Student: What surface does this minibinder cover on the bacterial oxygen regulatory protein NreC?

The target sequence is: MSSKSTTILIADDHAVVRRGFSMILAAQWDMQVLAEVSNGREAVDKAEELQPDVVVMDVTMPELNGIEATRRLLKVSPKSRVLALSMHKDSVYVREILRAGAKGYLLKDSSETEFLKAVRAVSVGQGYLSPEVADAVLDDYRKHVTNPIDLLSTREREVLQMIAESKTNKDIANALNLSVYTVEAHRGRIMEKLNMHSIGELVRFAVRNGLID

The starting binder is: MKKSARQRRAERLLAKLKKLAKEYKKLFKKEQRLLKAGKDTSKVSSEQWKVGRKFWKYFDALNEVLA

In silico complex, binder last:
């Protein structure tokens, strides 16, 4: 069997953990660690330079940085596959990093055997999720798919539509024959149910769901 | 409000993914038991690989539907 070494870039700002993963990978006859970097910007720069097959990326840094680093890396090295490492199994965060293009998500406390299995799966384009992460992610996807608009009552959908049409609380109250107090309560429940916290998010949601054009 | 074709397709993919995730989890636990016992894992690992391949095929399709 002809073997071609899988080339790997490791990005983790925790030096001991990074070195441990590097040693595990370097011991494999079919893998080659091309570089180790300690932040997302270096990861993007090195991936552009080295075009690795797999990038093992620690995404425990601030949420926005890990997601953006993944997007940028895949633009400059589109053949690379990102395996995200994290101490978190927050299903919303995991969903967002996967939507940014990561092909796997592994908990940092996983065994050496699971880590190697994840790297091998990702290297051939298959992807990998730890079993615990997979359950949480699919539950989150189910809520997102089946519930965004369906979580809202008929009245809440009416209120959301009017918010997206730039109507004031007073306008909405008048149109629906409610108190302004009741409209405020509906806005709060909408934001809570959709896990949204700005008017911009609500408007984008309403457009995406066909409530307004 | 009626469910869209897009929503119905996503729900069908999710149902398939849930079944595969459950199967994968069973195989993972079995593999861990075999490893602890010092027993051969090659058959379980091969089956796990097949299930994983199906899972990611449907997972990619789900992400495409939701994009």
């Amino acid at each position: 069997m002809s073997s071609k070494s899988t080339t790997i870039l490791i990005a983790d700002d925790h030096a001991v953990v990074r070195r441990g993963f590097s040693m595990i990978l370097a011991a494999q006859w079919d893998m080659q660690v091309l570089a180790e970097v300690s932040n997302g910007r270096e990861a993007v720069d090195k991936a552009e330079e080295l075009q690795p097959d797999v990038v093992v990326m620690d995404v425990t840094m601030p949420e926005l940085n890990g997601i953006e680093a993944t997007r940028r890396l895949l633009k400059v090295s589109p053949k690379s596959r990102v395996l995200a490492l994290s101490m978190h199994k927050d299903s919303v965060y995991v969903r967002e990093i996967l939507r940014a293009g990561a092909k796997g998500y592994l908990l940092k406390d996983s065994s050496e055997t699971e880590f190697l299995k994840a790297v091998r799966a990702v290297s051939v384009g298959q992807g990998y999720l730890s079993p615990e992460v997979a359950d949480a992610v699919l539950d989150d996807y189910r809520k997102h798919v089946t519930n965004p608009i369906d979580l809202l009552s008929t009245r809440e959908r009416e209120v959301l539509q009017m918010i997206a049409e730039s109507k004031t609380n007073k306008d909405i109250a008048n149109a629906l024959n409610l108190s302004v107090y009741t409209v405020e309560a509906h806005r709060g429940r909408i934001m809570e149910k959709l896990n949204m916290h700005s008017i911009g998010e609500l408007v984008r949601f309403a457009v995406r769901n066909g409530l307004i054009d | 409000m009626k469910k869209s074709a897009r929503q119905r397709r996503a729900e069908r993919l999710l149902a398939k993914l849930k079944k595969l995730a459950k199967e994968y989890k069973k195989l993972f636990k079995k593999e861990q038991r075999l490893l602890k016992a010092g027993k051969d894992t090659s058959k379980v690992s091969s089956e796990q690989w097949k299930v994983g391949r199906k899972f990611w095929k449907y997972f990619d399709a789900l992400n495409e539907v939701l994009a």

Tutor: Its two helices cover a target loop around Q126 to L129 and a helical stretch bearing L138, Y141 and V145, bordered by charged residues. The binder ends at position 67, so every higher number belongs to the target. All structures and outcomes here are computed predictions, and none comes from an experiment.

Student: What does K18->Y do in the first helix?

Tutor: It is predicted to improve binding. The lysine touches target L138 and forms a salt bridge with D139, but sits near the positive R142. Tyrosine lies against L138 and R142 and hydrogen-bonds to D139, R142 and the nearby backbone. Those bonds and the relief of charge repulsion probably outweigh the lost salt bridge. This variant becomes the working design.

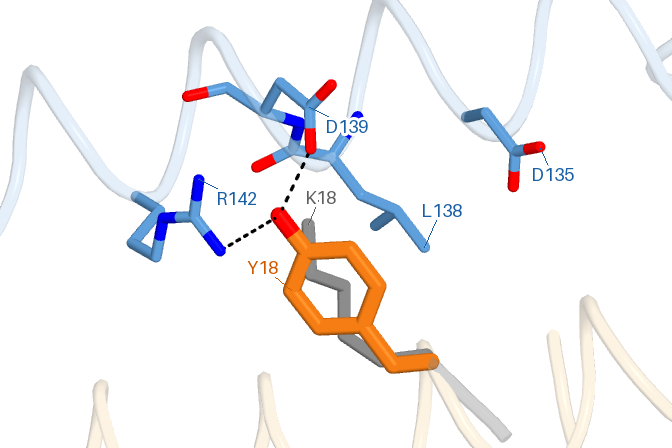
K18->Y beside target D135, L138, D139 and R142, with the old side chain gray, the new one orange and target residues blue. Dashes in these pictures mark polar contacts in a single prediction; the discussion ignores those that don't recur across predictions.

Student: How about S4->D, in the opening loop?

Tutor: Predicted binding is about the same, so S4 stays. Serine rests against target N195, whereas aspartate finds no lasting partner, and binder R6 loses its salt bridge to E192. Neither contact seems to contribute much.

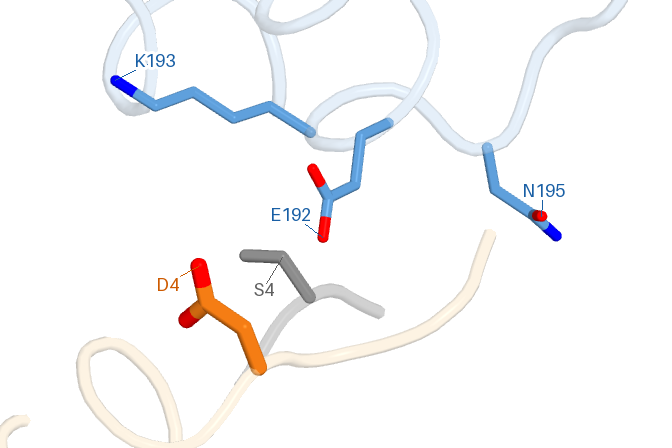
S4->D near target E192, K193 and N195.

Student: What if R6->K and Q7->Y in the first helix accompany W56->F in the second?

Tutor: That variant scores far below the working design. The binder shifts, and K6 gives up arginine's contacts with target E192 and K193. Y7 touches V145 and N147 but lacks glutamine's hydrogen bond to the V145 backbone. F56 keeps G127 and Y128 and adds L129, while losing L98, K103 and a backbone bond to G127. No single substitution can be blamed.

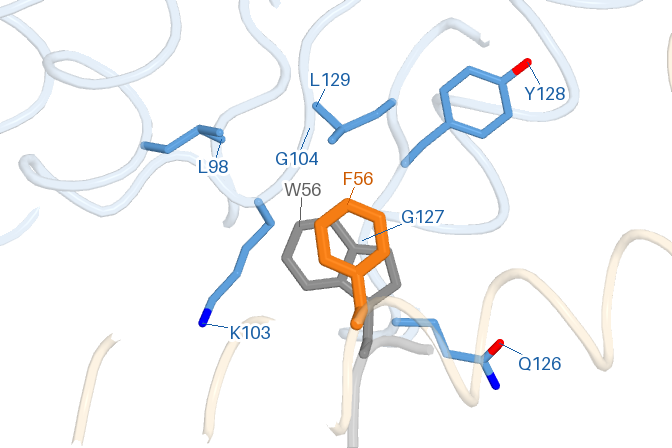
W56->F among target L98, K103, G127, Y128 and L129.

Student: And L17->P, within the first helix?

Tutor: It brings a large predicted loss. Proline still touches target L138, as leucine does, but it lacks the backbone hydrogen that a helix needs. A distorted helix could explain why binder S4, R6 and L14 lose contact with N195, E192 and Y141, respectively.

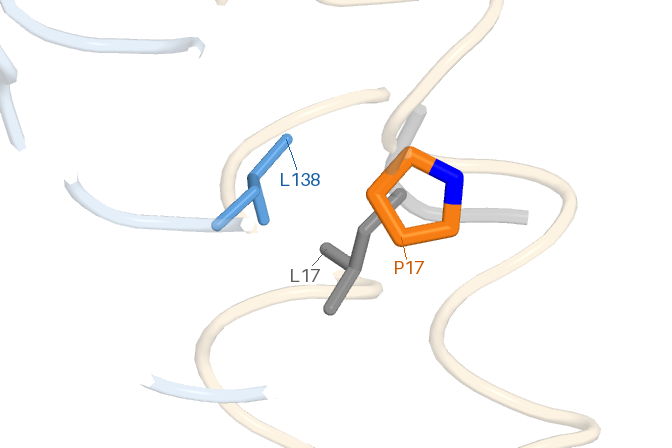
L17->P next to target L138.

Student: One turn earlier, what happens with L14->N?

Tutor: It is predicted to weaken binding greatly. Leucine nestles against target Y141, R142 and V145, while with asparagine the binder cannot be placed reliably. There are no trustworthy new contacts to compare, but a polar amide probably suits this largely nonpolar patch poorly.

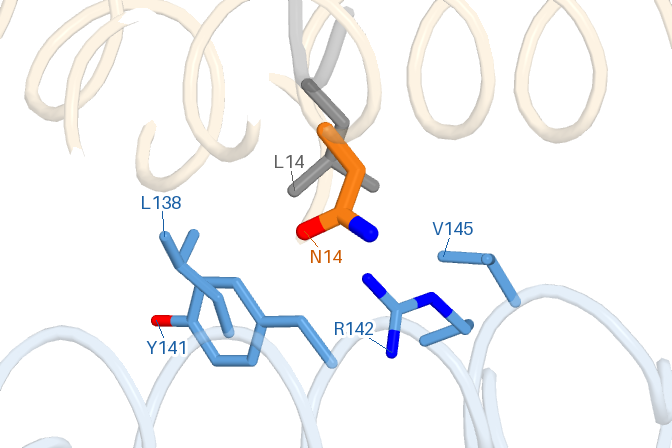
L14->N with target L138, Y141, R142 and V145.

Student: How does W49->Y fare in the second helix?

Tutor: It scores below the working design. Tryptophan covers target V124 and Q126, whereas tyrosine only grazes K117 and Q126. The smaller ring apparently cannot span the same surface.

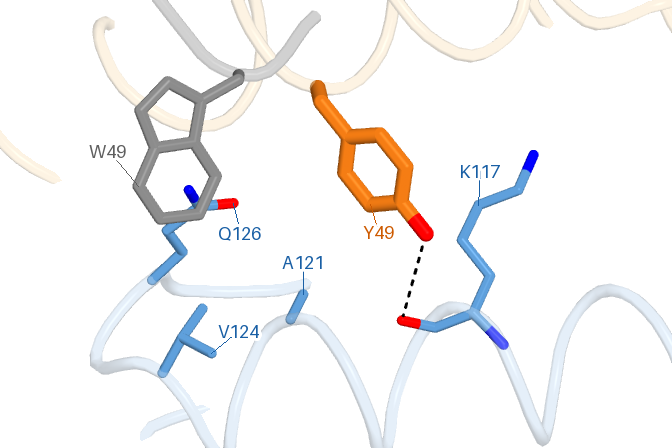
W49->Y near target K117, A121, V124 and Q126.

Student: What about F55->Y, further along that helix?

Tutor: The predicted loss is large. Tyrosine keeps phenylalanine's contacts with target L129 and L138 and adds A134, so the contacts alone don't explain it. One possibility is that the hydroxyl is buried among nonpolar groups, giving up water without finding a hydrogen-bond partner.

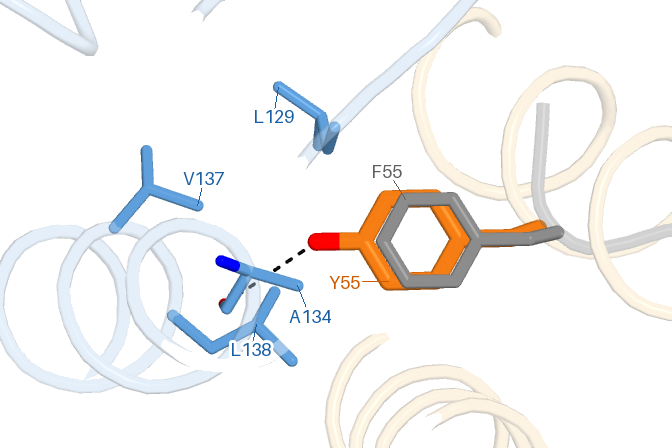
F55->Y among target L129, A134, V137 and L138.

Student: Suppose the second helix takes Q48->R, W49->A and N63->M together?

Tutor: The combination is predicted to impair binding. Q48 only brushes target K117; arginine forms a salt bridge with E114 but brings a like charge near K117. Alanine abandons tryptophan's contacts with V124 and Q126. Methionine loses asparagine's hydrogen bond to Y141 and merely skims that residue and L98. A cost at position 49 would agree with the tyrosine result there, though this variant doesn't isolate it.

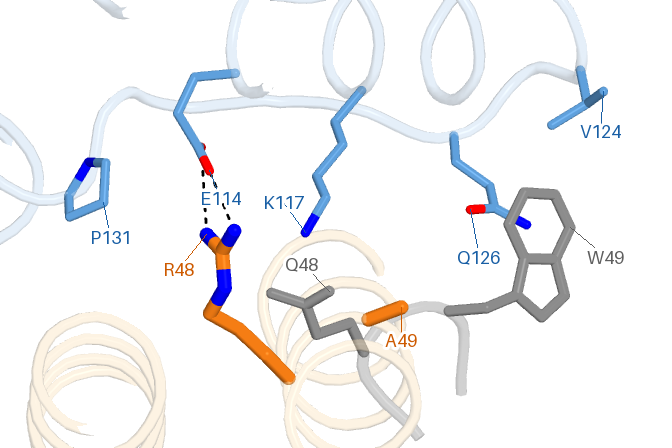
Q48->R and W49->A with target E114, K117, V124 and Q126.

Student: What comes of S4->Y, W56->A and N63->E?

Tutor: Together they score far below the working design. Y4 loses serine's contact with target N195, and A56 loses tryptophan's whole footprint on L98, K103, G127 and Y128. E63 preserves the Y141 hydrogen bond and adds a salt bridge to R99, but binder R6 and Y18 lose their bonds to E192 and R142. Removing the large ring is a plausible cause, although the effects are entangled.

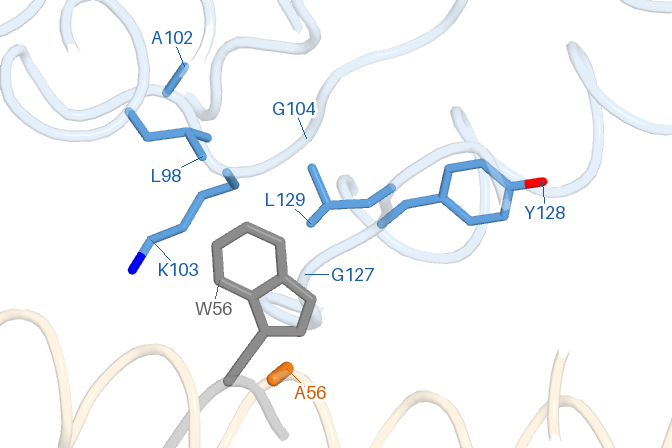
W56->A among target L98, K103, G127 and Y128.

Student: What does R6->K do alone?

Tutor: It leaves predicted binding essentially unchanged, and R6 is retained. Arginine pairs with target E192 and touches K193, but lies close to the positive R189. Lysine makes no persistent contact, so losing an attraction and a repulsion may roughly cancel.

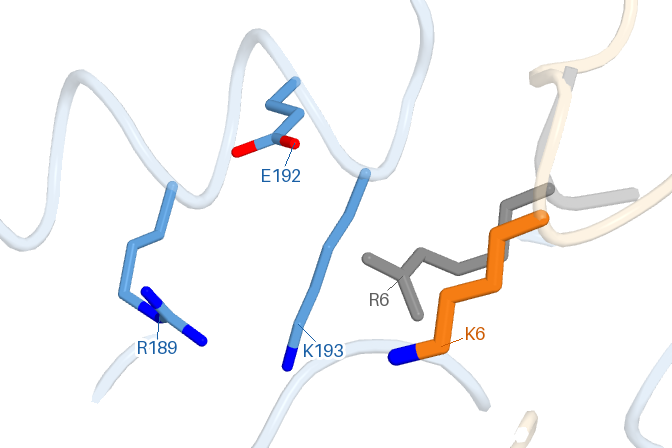
R6->K near target R189, E192 and K193.

Student: And the opposite exchange, K25->R, in the first helix?

Tutor: It scores about level with the working design, which keeps K25. Both side chains form a salt bridge with target D135. Arginine also leans on P131, apparently to little effect.

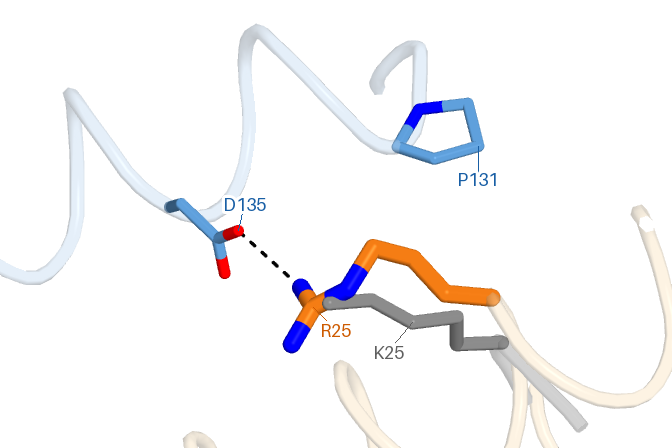
K25->R beside target P131 and D135.

Student: How does D60->Y turn out in the second helix?

Tutor: It is predicted to weaken binding. Aspartate's salt bridge with target K103 gives way to a hydrogen bond to the Q126 backbone. Elsewhere, binder F55 loses L138, though L14 gains it and W56 reaches L129. The charge pair and the original seating of F55 may be worth more than these additions.

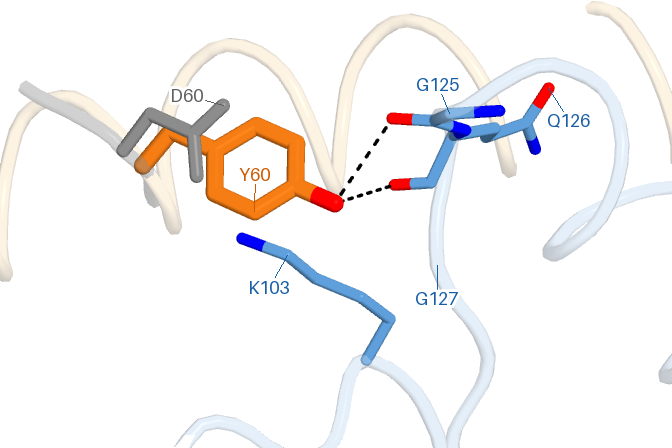
D60->Y near target K103, G125, Q126 and G127.

Student: Back at position 6, what about R6->I?

Tutor: This gives a predicted gain. Isoleucine gives up the salt bridge but lies against target E192 and K193, with no positive charge near R189. New hydrogen bonds join binder S4 to the K193 backbone, and the binder V65 backbone to R189. Since lysine also avoids R189 without a gain, the benefit probably involves staying in contact, perhaps along the carbon stems of those charged residues. I6 joins Y18 in the working design.

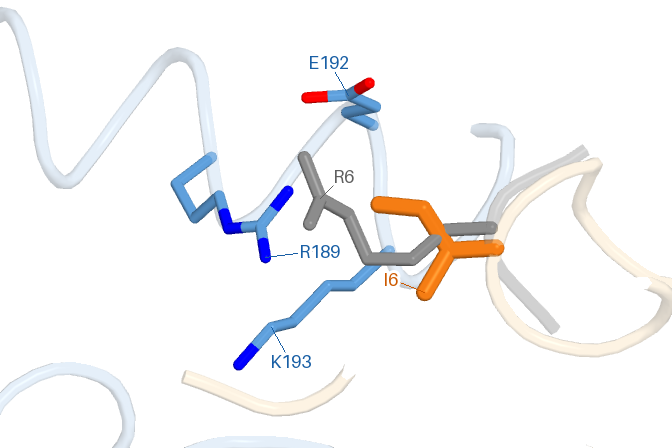
R6->I near target R189, E192 and K193.

Student: What follows from Y24->H in the first helix, with G52->M and W56->F in the second?

Tutor: The set is predicted to strengthen binding, and all three are carried forward. Histidine keeps tyrosine's contact with target P131, adds Y128 and hydrogen-bonds to the L129 backbone. Methionine reaches Y128, where glycine hardly meets Q126. Phenylalanine lets go of K103 and Q126 and settles over G127, Y128 and L129. Binder Q7, L35 and F55 also gain contacts with L151, T113 and A134. The three may fit around the loop together, but W56->F also appears in an earlier large predicted loss, and none earns separate credit.

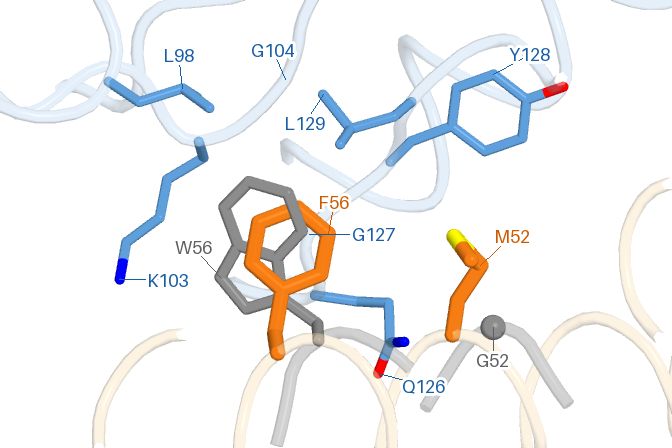
W56->F and G52->M with target K103, Q126, G127, Y128 and L129.

Student: How do A10->R, L14->M and L35->Y fare, all in the first helix?

Tutor: They are predicted to impair binding severely. Each keeps its target neighbors: V145 for position 10; L138, Y141 and R142 for 14; and T113 for 35. Those contacts don't explain the result. However, binder M1 leaves F205, S4 no longer rests on K193, and Q7 loses its V145 backbone bond, suggesting that the start of the binder is nudged out of place.

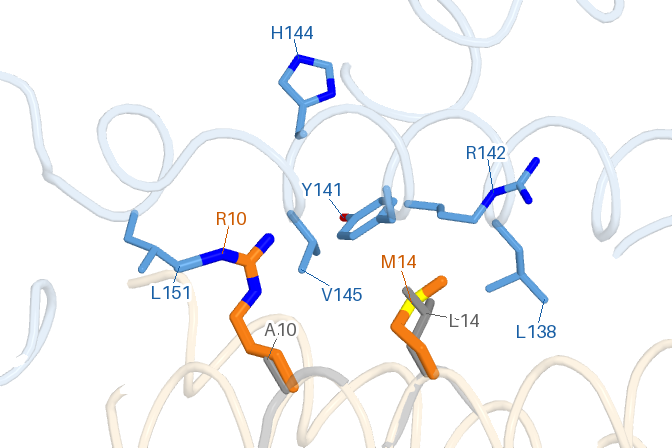
L14->M and A10->R with target L138, Y141, R142 and V145.

Student: What is the effect of F56->L?

Tutor: That variant scores below the working design. Phenylalanine spans target G127, Y128 and L129, while leucine reaches only G127. Being nonpolar seems insufficient here, and a broad, flat ring probably covers the loop better.

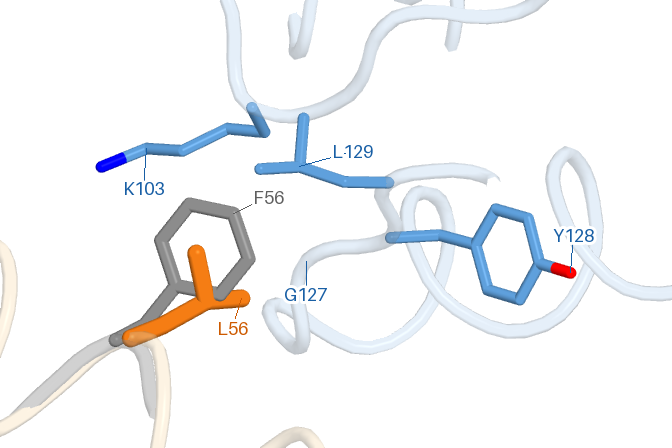
F56->L beside target K103, G127, Y128 and L129.

Student: And Q7->L with F55->M and F56->Y?

Tutor: The result is a large predicted loss. L7 touches target V145 but lacks glutamine's backbone bonds to V145 and T146 and its contact with L151. M55 only grazes A134, where phenylalanine fits against L129, A134 and L138. Y56 keeps G127 and L129 and trades close contact with Y128 for backbone bonds to K103 and Y128. Binder W49 and F59 gain contacts while A10 and Y18 lose some. Positions 7 and 55 are reasonable suspects, but neither is isolated.

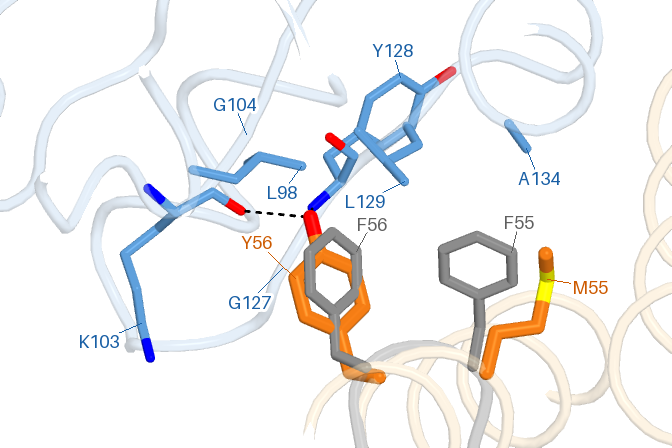
F56->Y and F55->M with target K103, G127, Y128, L129 and A134.

Student: Which design comes out best overall?

Tutor: The one carrying R6->I, K18->Y, Y24->H, G52->M and W56->F. It scores far above the start, and its interface is predicted with confidence.

Its sequence is: MKKSAIQRRAERLLAKLYKLAKEHKKLFKKEQRLLKAGKDTSKVSSEQWKVMRKFFKYFDALNEVLA

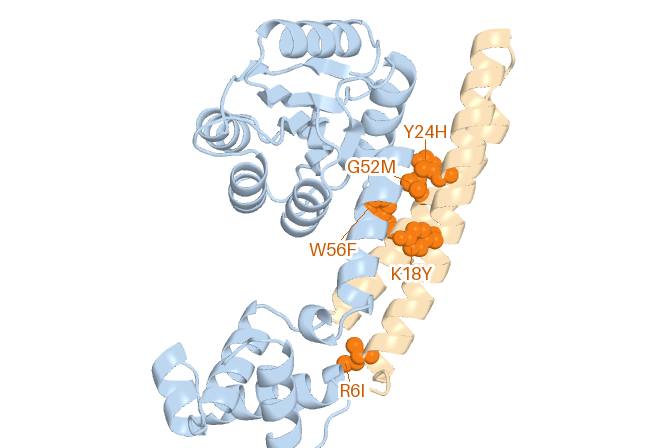
The whole final complex, with the target pale blue, the binder pale orange and side chains that differ from the start as orange spheres.

Student: So what does this target want from a binder?

Tutor: The predictions favor a closely fitted nonpolar core. Binder L14, L17 and F55 gather around target L138, while F59, L62 and L66 meet Y141, although those three are untested. Along the target loop, they favor tryptophan at 49 and an aromatic ring at 56, with H24, M52 and F56 supported as a set.

Around that core, they favor tyrosine at 18 to bond with target D139 and R142, isoleucine at 6 against E192 and K193, and aspartate at 60 near K103. Either lysine or arginine at 25 serves D135. Glutamine at 7 offers backbone hydrogen bonds, though its evidence comes only from combined substitutions.

They disfavor proline at 17, a polar amide at 14, a hydroxyl on the ring at 55, and shrinking 49 to tyrosine or 56 to leucine. Extra contacts or salt bridges alone don't ensure a predicted gain, which seems to depend on each side chain suiting the shape and polarity of its patch.